Scientist: The starting design is a 63-residue minibinder against the alkaline-shock protein of Candidatus Desantisbacteria, or possibly one domain of it.

Target: MLERNELGVVKISRQVIAGIASRSAREIKGVQGIGGGFLNRMGHIFGIDSFQSVKSEILTNGEVIVSIPIIIEYGKEVSSMAQEVQEKIRKDIEELTGLEVARVDVRVEEVK

Starting design: HPPEDMSPEEIDLYYSILYRSTAEGGREIAEKIEDPEKREAFLRAVAEELERLVREYERRRAQ

Structure prediction before any mutation:
Amino acid sequence: MLERNELGVVKISRQVIAGIASRSAREIKGVQGIGGGFLNRMGHIFGIDSFQSVKSEILTNGEVIVSIPIIIEYGKEVSSMAQEVQEKIRKDIEELTGLEVARVDVRVEEVK
Amino acid sequence: HPPEDMSPEEIDLYYSILYRSTAEGGREIAEKIEDPEKREAFLRAVAEELERLVREYERRRAQ
């Protein structure tokens, strides 16, 4: 996960990419938060309070995949919101890291 | 619900991410469960979810 440029080597981790995705999603009006997914729901039952639910991978060709669960505001159009979040995440990751994004999967878990 | 019209490559990537993150995250959470019986029950729930993901993946690829 190293990226070279004219000035040196830049290390881009899955955690950095997941952090960008999480922040980007929260910037979209109507997104109330990041969902918990199966592991957060099940972990909560067994007494575990938190788990990072935003996941990313960097493929062998250097492209990025992101999966993110979101909670959206009641009354918002689900598919339109998901598409807007996808586009924001892709743009921000590509602008901030220089990596190409192959796919952003947005899951809507709750409508609040 | 994942998009219904994913390409075969997108289906492969979507389920590989979800499967791997569920398996890896499941192990991380299980390590924090001190009671061995509760830890085993939790791991069984994770295994059931992984099996569900495989079945869902197979169904989507058959379309």

How does it sit?

Colleague: It has no reliably placed pose, so no contacts can be assigned. All structures and binding effects discussed here are computed predictions, not measurements.

Scientist: Then it is the incumbent, the design each mutant builds on until one beats it. What does D5Y do?

Colleague: Binder D5 lies in a loop near the N-terminus, with no identifiable partner. The mutant is about level in silico, so the edit is dropped. The pose stays uncertain: trading this acid for an aromatic ring seems insufficient to settle it.

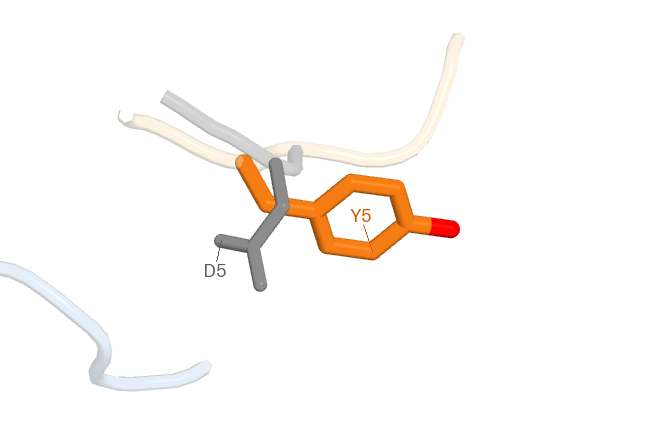
D5Y with the binders overlaid, old side chain gray and new orange; target residues, blue in close-ups, are too distant to be drawn. These views use one predicted model apiece and draw its polar contacts as dashes; only those that persist from model to model count as bonds in the text.

Scientist: What about Y14I+A41E?

Colleague: Binder Y14 is in the first helix and A41 in the second, neither with an assignable contact. The pair brings a large predicted gain and becomes the incumbent. A pose emerges, with binder I14 against target I65 and D105, and binder E41 against target F46. Isoleucine may fit where tyrosine is too bulky, and glutamate's methylenes can lie along a ring, but neither edit can be credited separately.

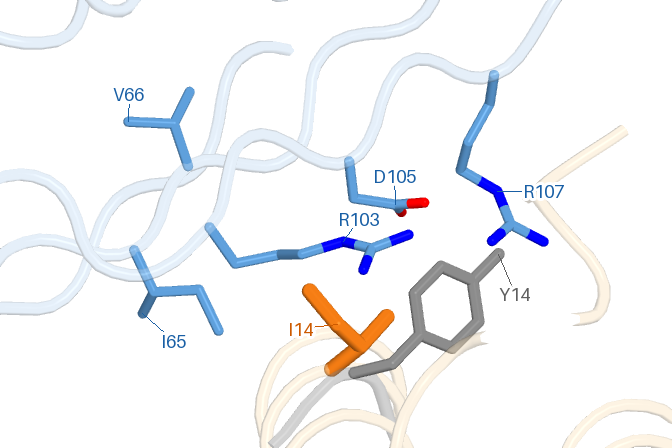
Y14I, with target I65, V66, R103, D105 and R107.

Scientist: And I33Y, on top of that pair?

Colleague: Binder I33, in the loop between the helices, rests on target F46. This mutant is a far poorer predicted binder, and it cannot be placed reliably. The spot probably suits a compact aliphatic side chain better than a long ring ending in a hydroxyl.

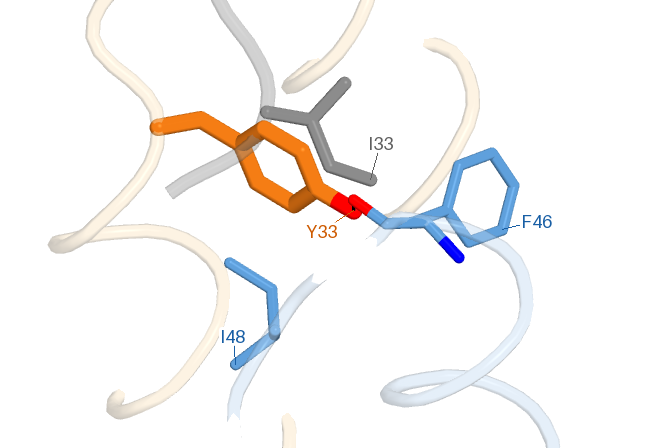
I33Y, with target F46 and I48.

Scientist: How does L13P fare?

Colleague: Binder L13, in the first helix, lies against target L59 and I65. The edit is a predicted loss. Proline finds no lasting partner, and the pose shifts, separating binder M6 and E10 from target R103, and binder S21 from target K55. Proline lacks the backbone NH that helical hydrogen bonding uses, so it may distort the helix besides removing a hydrophobic contact.

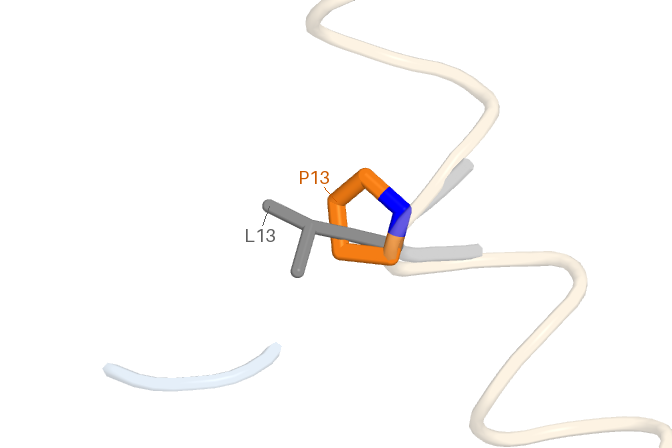
L13P, with the old binder overlaid on the new pose and no target residue within drawing range.

Scientist: What happens with M6Y+I29F?

Colleague: Binder M6, in the opening loop, leans on target R103, while binder I29, in the first helix, nestles among target L39, G43 and I48. The mutant underperforms badly in silico and has no dependable pose. Phenylalanine may overfill the space around isoleucine, though either edit could be responsible.

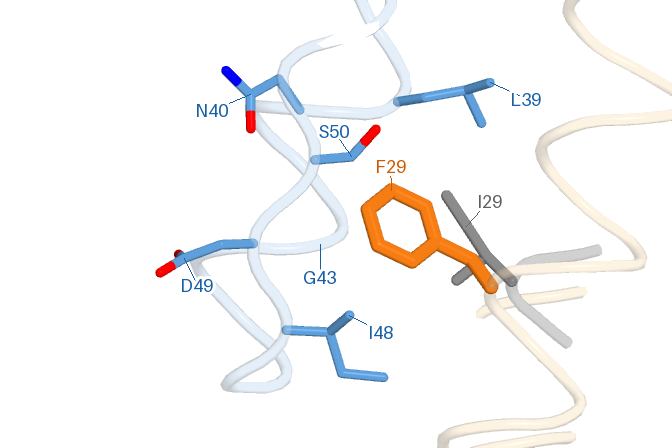
I29F, with target L39, N40, G43, I48, D49 and S50.

Scientist: What does E10Q change?

Colleague: Binder E10, in the first helix, lies along target R103 and forms a salt bridge with it. Glutamine makes a poorer predicted binder. It holds no steady contact, and as the pose moves, binder M6 leaves target R103 and binder L13 leaves target L59 and I65. Since the side chain's size hardly changes, the negative charge is probably what matters.

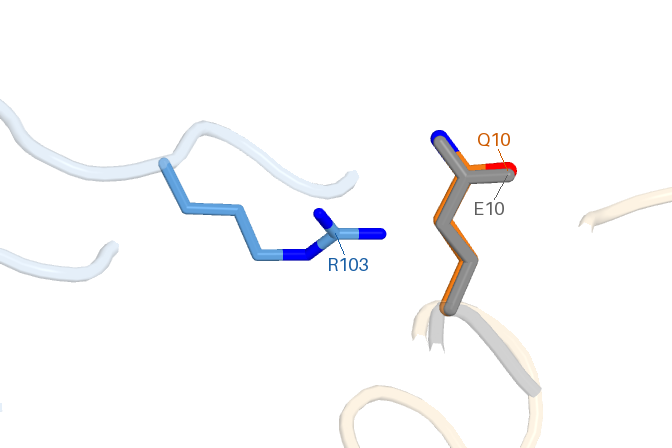
E10Q and target R103, with the old binder overlaid on the new pose.

Scientist: And M6D?

Colleague: That replaces the methionine resting on target R103, and it underperforms in silico. Aspartate makes no persistent contact, despite having the opposite charge to arginine. It may be too short and polar to replace methionine's flexible, nonpolar reach.

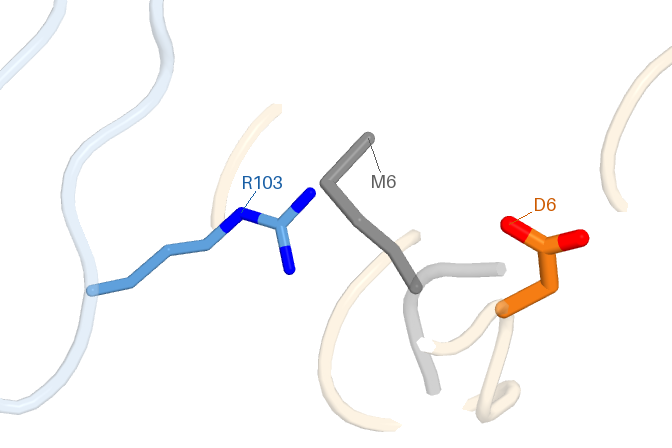
M6D, with target R103.

Scientist: What comes of G26W+A45I?

Colleague: Binder G26, in the first helix, only grazes target L39, and binder A45, in the second, sits against target M42. The predicted loss is large, and the pose becomes uncertain. Small residues may let the helices approach the target closely, but the two enlargements cannot be judged apart.

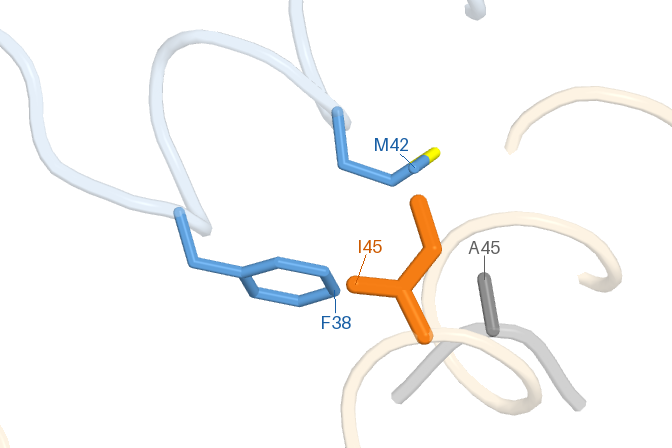
A45I overlaid on the earlier pose, with target F38 and M42.

Scientist: How about L13E+A45L?

Colleague: In the incumbent, binder L13 meets target L59 and I65, and binder A45 meets target M42. This is a poorer predicted binder. The new glutamate has no stable partner, while the leucine touches target F46. The pose shifts, breaking the contacts of binder M6 and E10 with target R103, and of binder I14 with target I65. A charge facing a hydrophobic patch is a plausible cause, although the leucine may contribute.

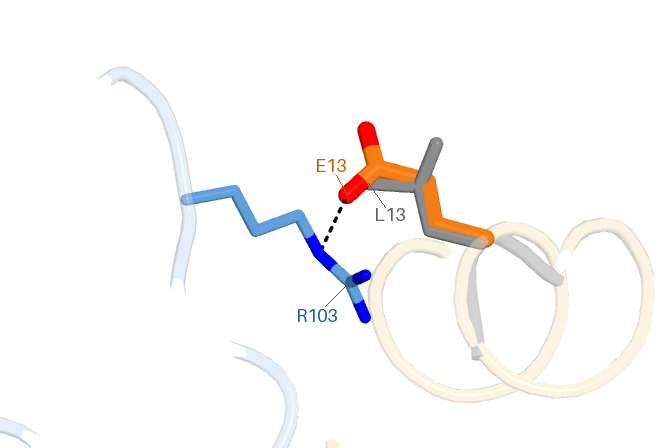
L13E and target R103, with the old binder overlaid on the new pose.

Scientist: What does D5Y do now that Y14I+A41E is present?

Colleague: Here binder D5 just brushes target R103. The mutant outperforms the incumbent in silico and replaces it. Binder Y5 makes a backbone hydrogen bond to target R103, so the benefit may come from how the loop sits more than from ring contacts. An edit that is neutral in one background can evidently matter in another.

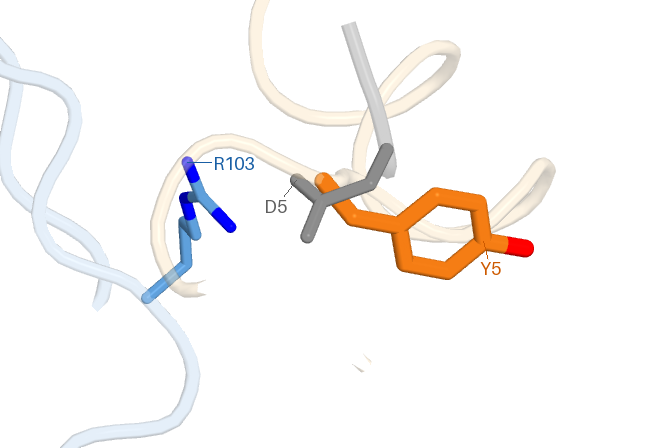
D5Y, with target R103.

Scientist: With D5Y carried forward, what about L13Y+F42M?

Colleague: Binder L13 still touches target L59 and I65, and binder F42, in the second helix, presses against target M42 and F46. The result is a large predicted loss, with no trustworthy pose. Tyrosine may fit poorly in leucine's place, or methionine may give up useful aromatic packing, or both.

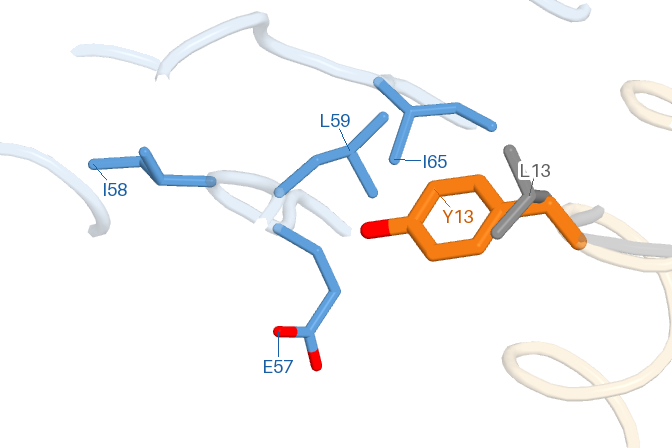
L13Y overlaid on the earlier pose, with target E57, I58, L59 and I65.

Scientist: And L18A?

Colleague: Binder L18, in the first helix, has only glancing contact with target S67 and R107. The mutant is a far better predicted binder and takes over as incumbent. Alanine itself merely skims target E109, but the pose shifts. Binder P3 leaves target Q83, and binder Y5 and M6 leave target R103. In exchange, binder M6, E10 and I14 settle against target V111, V78 and V108, respectively. Trimming the leucine probably permits a better seating overall, since alanine's own contact explains little.

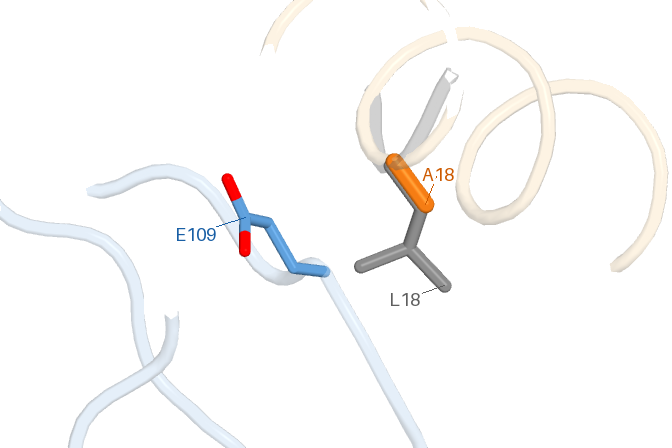
L18A and target E109, with the old binder overlaid on the new pose.

Scientist: In that pose, how does T22V do?

Colleague: Binder T22, in the first helix, lies against target F38. Valine underperforms by a wide margin in silico. It keeps that contact, yet binder I14 and I17 lose target E109, and binder S21 loses its hydrogen bond to target R107. Swapping a hydroxyl for a methyl may nudge the helix, but the local contact does not explain the result.

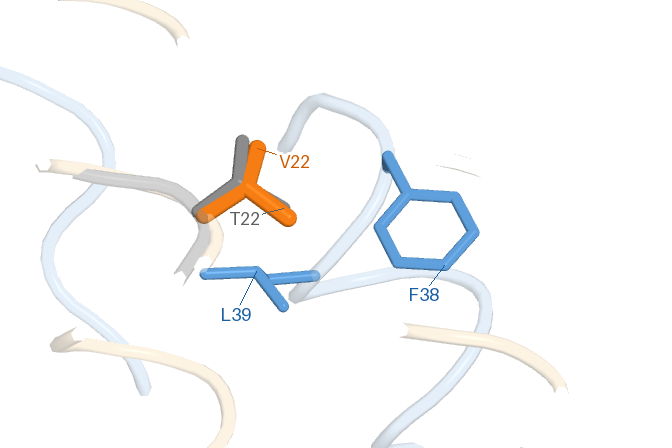
T22V with target F38 and L39, the old binder overlaid on the new pose.

Scientist: What about E10K?

Colleague: Binder E10 now rests on target V78. Reversing its charge produces a large predicted loss and leaves the binder without a reliable placement. Together with E10Q, this suggests a preference for an acid here, although the two edits start from different poses and contact with a valine does not explain a charge preference.

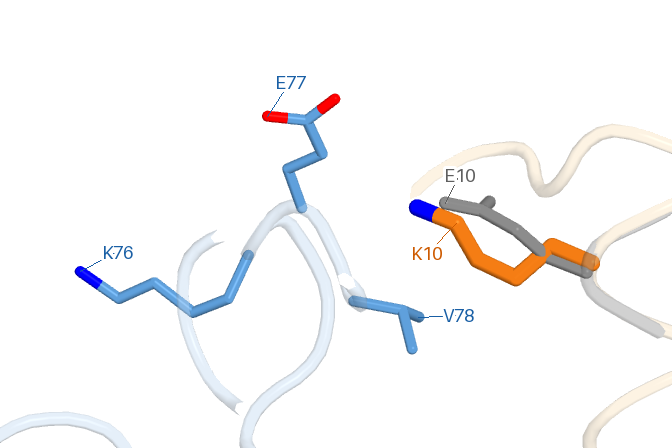
E10K overlaid on the earlier pose, with target K76, E77 and V78.

Scientist: And P3Q?

Colleague: Binder P3, in the opening loop, lightly touches target Y74 and G75. Predicted binding is essentially unchanged, and the incumbent stays. Glutamine only brushes target Y74, so this position seems peripheral.

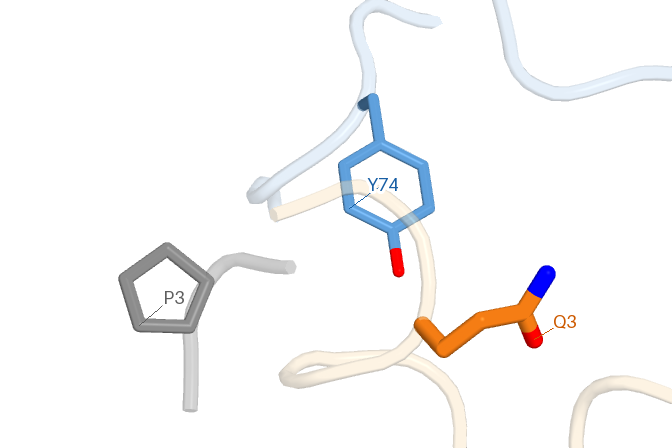
P3Q and target Y74, with the old binder overlaid on the new pose.

Scientist: How does I29V+E41R compare?

Colleague: Binder I29 fits among target L39, G43, I48 and F51, and binder E41 lies on target F46. The mutant is a much poorer predicted binder. Valine retains only target I48 and F51, arginine still meets target F46, and binder A45 loses target M42. Valine may be too short to fill the space, but the charge reversal could also contribute.

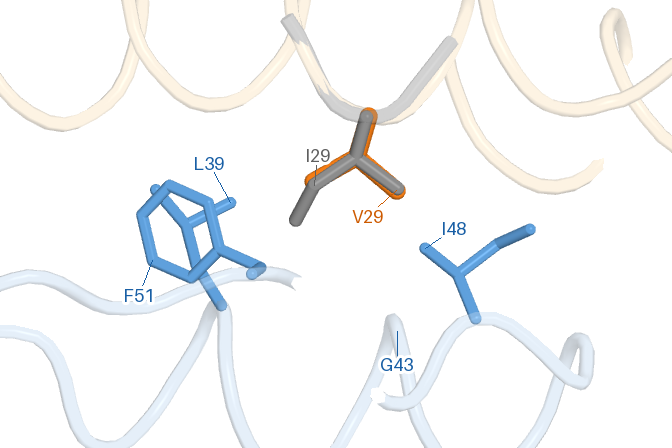
I29V, with target L39, G43, I48 and F51.

Scientist: What does E28H do?

Colleague: Binder E28, in the first helix, lies against target F51 and forms a salt bridge with target K55. Histidine underperforms heavily in silico. It keeps no steady contact, binder I17 loses target E109, and binder S21 loses its hydrogen bonds to target R107 and E109. A mostly neutral ring cannot replace the charge pair, which probably helps align the helix.

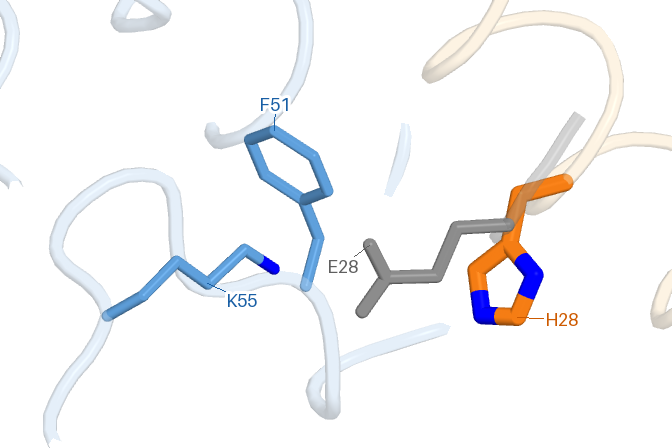
E28H, with target F51 and K55.

Scientist: Which design comes out best overall?

Colleague: The one carrying D5Y+Y14I+L18A+A41E. It is a far better predicted binder than the start, and its interface is modelled with confidence.

Final design: HPPEYMSPEEIDLIYSIAYRSTAEGGREIAEKIEDPEKREEFLRAVAEELERLVREYERRRAQ

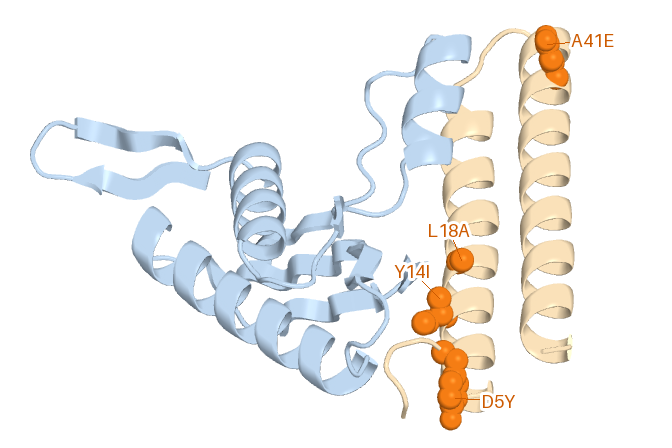
The whole final complex, target pale blue and binder pale orange, with side chains that differ from the start as orange spheres.

Scientist: So what does this target want from a binder?

Colleague: The predictions favor nonpolar cover for the target helix bearing F38, L39, M42, G43 and F46, and for the adjoining loop's I48 and F51. Binder I29, I33, F42 and A45 supply it, helped by T22 and the carbon chains of K32, K38, E41 and E49. Isoleucine looks well sized at binder positions 29 and 33, and threonine is preferred over valine at 22.

Along the target's strands, they favor specific polar partners: an acid at binder 28 for target K55, and a small hydrogen-bonding side chain like binder S21 for target R107 and E109. Binder M6, I14 and I17 add hydrophobic contact along target V108, E109 and V111. Binder position 18 does better small, and 10 acidic.

They disfavor removing the acid at binder 10 or 28, tyrosine at 33 and, in the earlier pose, aspartate at 6 or proline at 13. Enlarging binder G26 or A45, resizing I29 and replacing F42 also look unfavorable, though that evidence comes only from paired edits.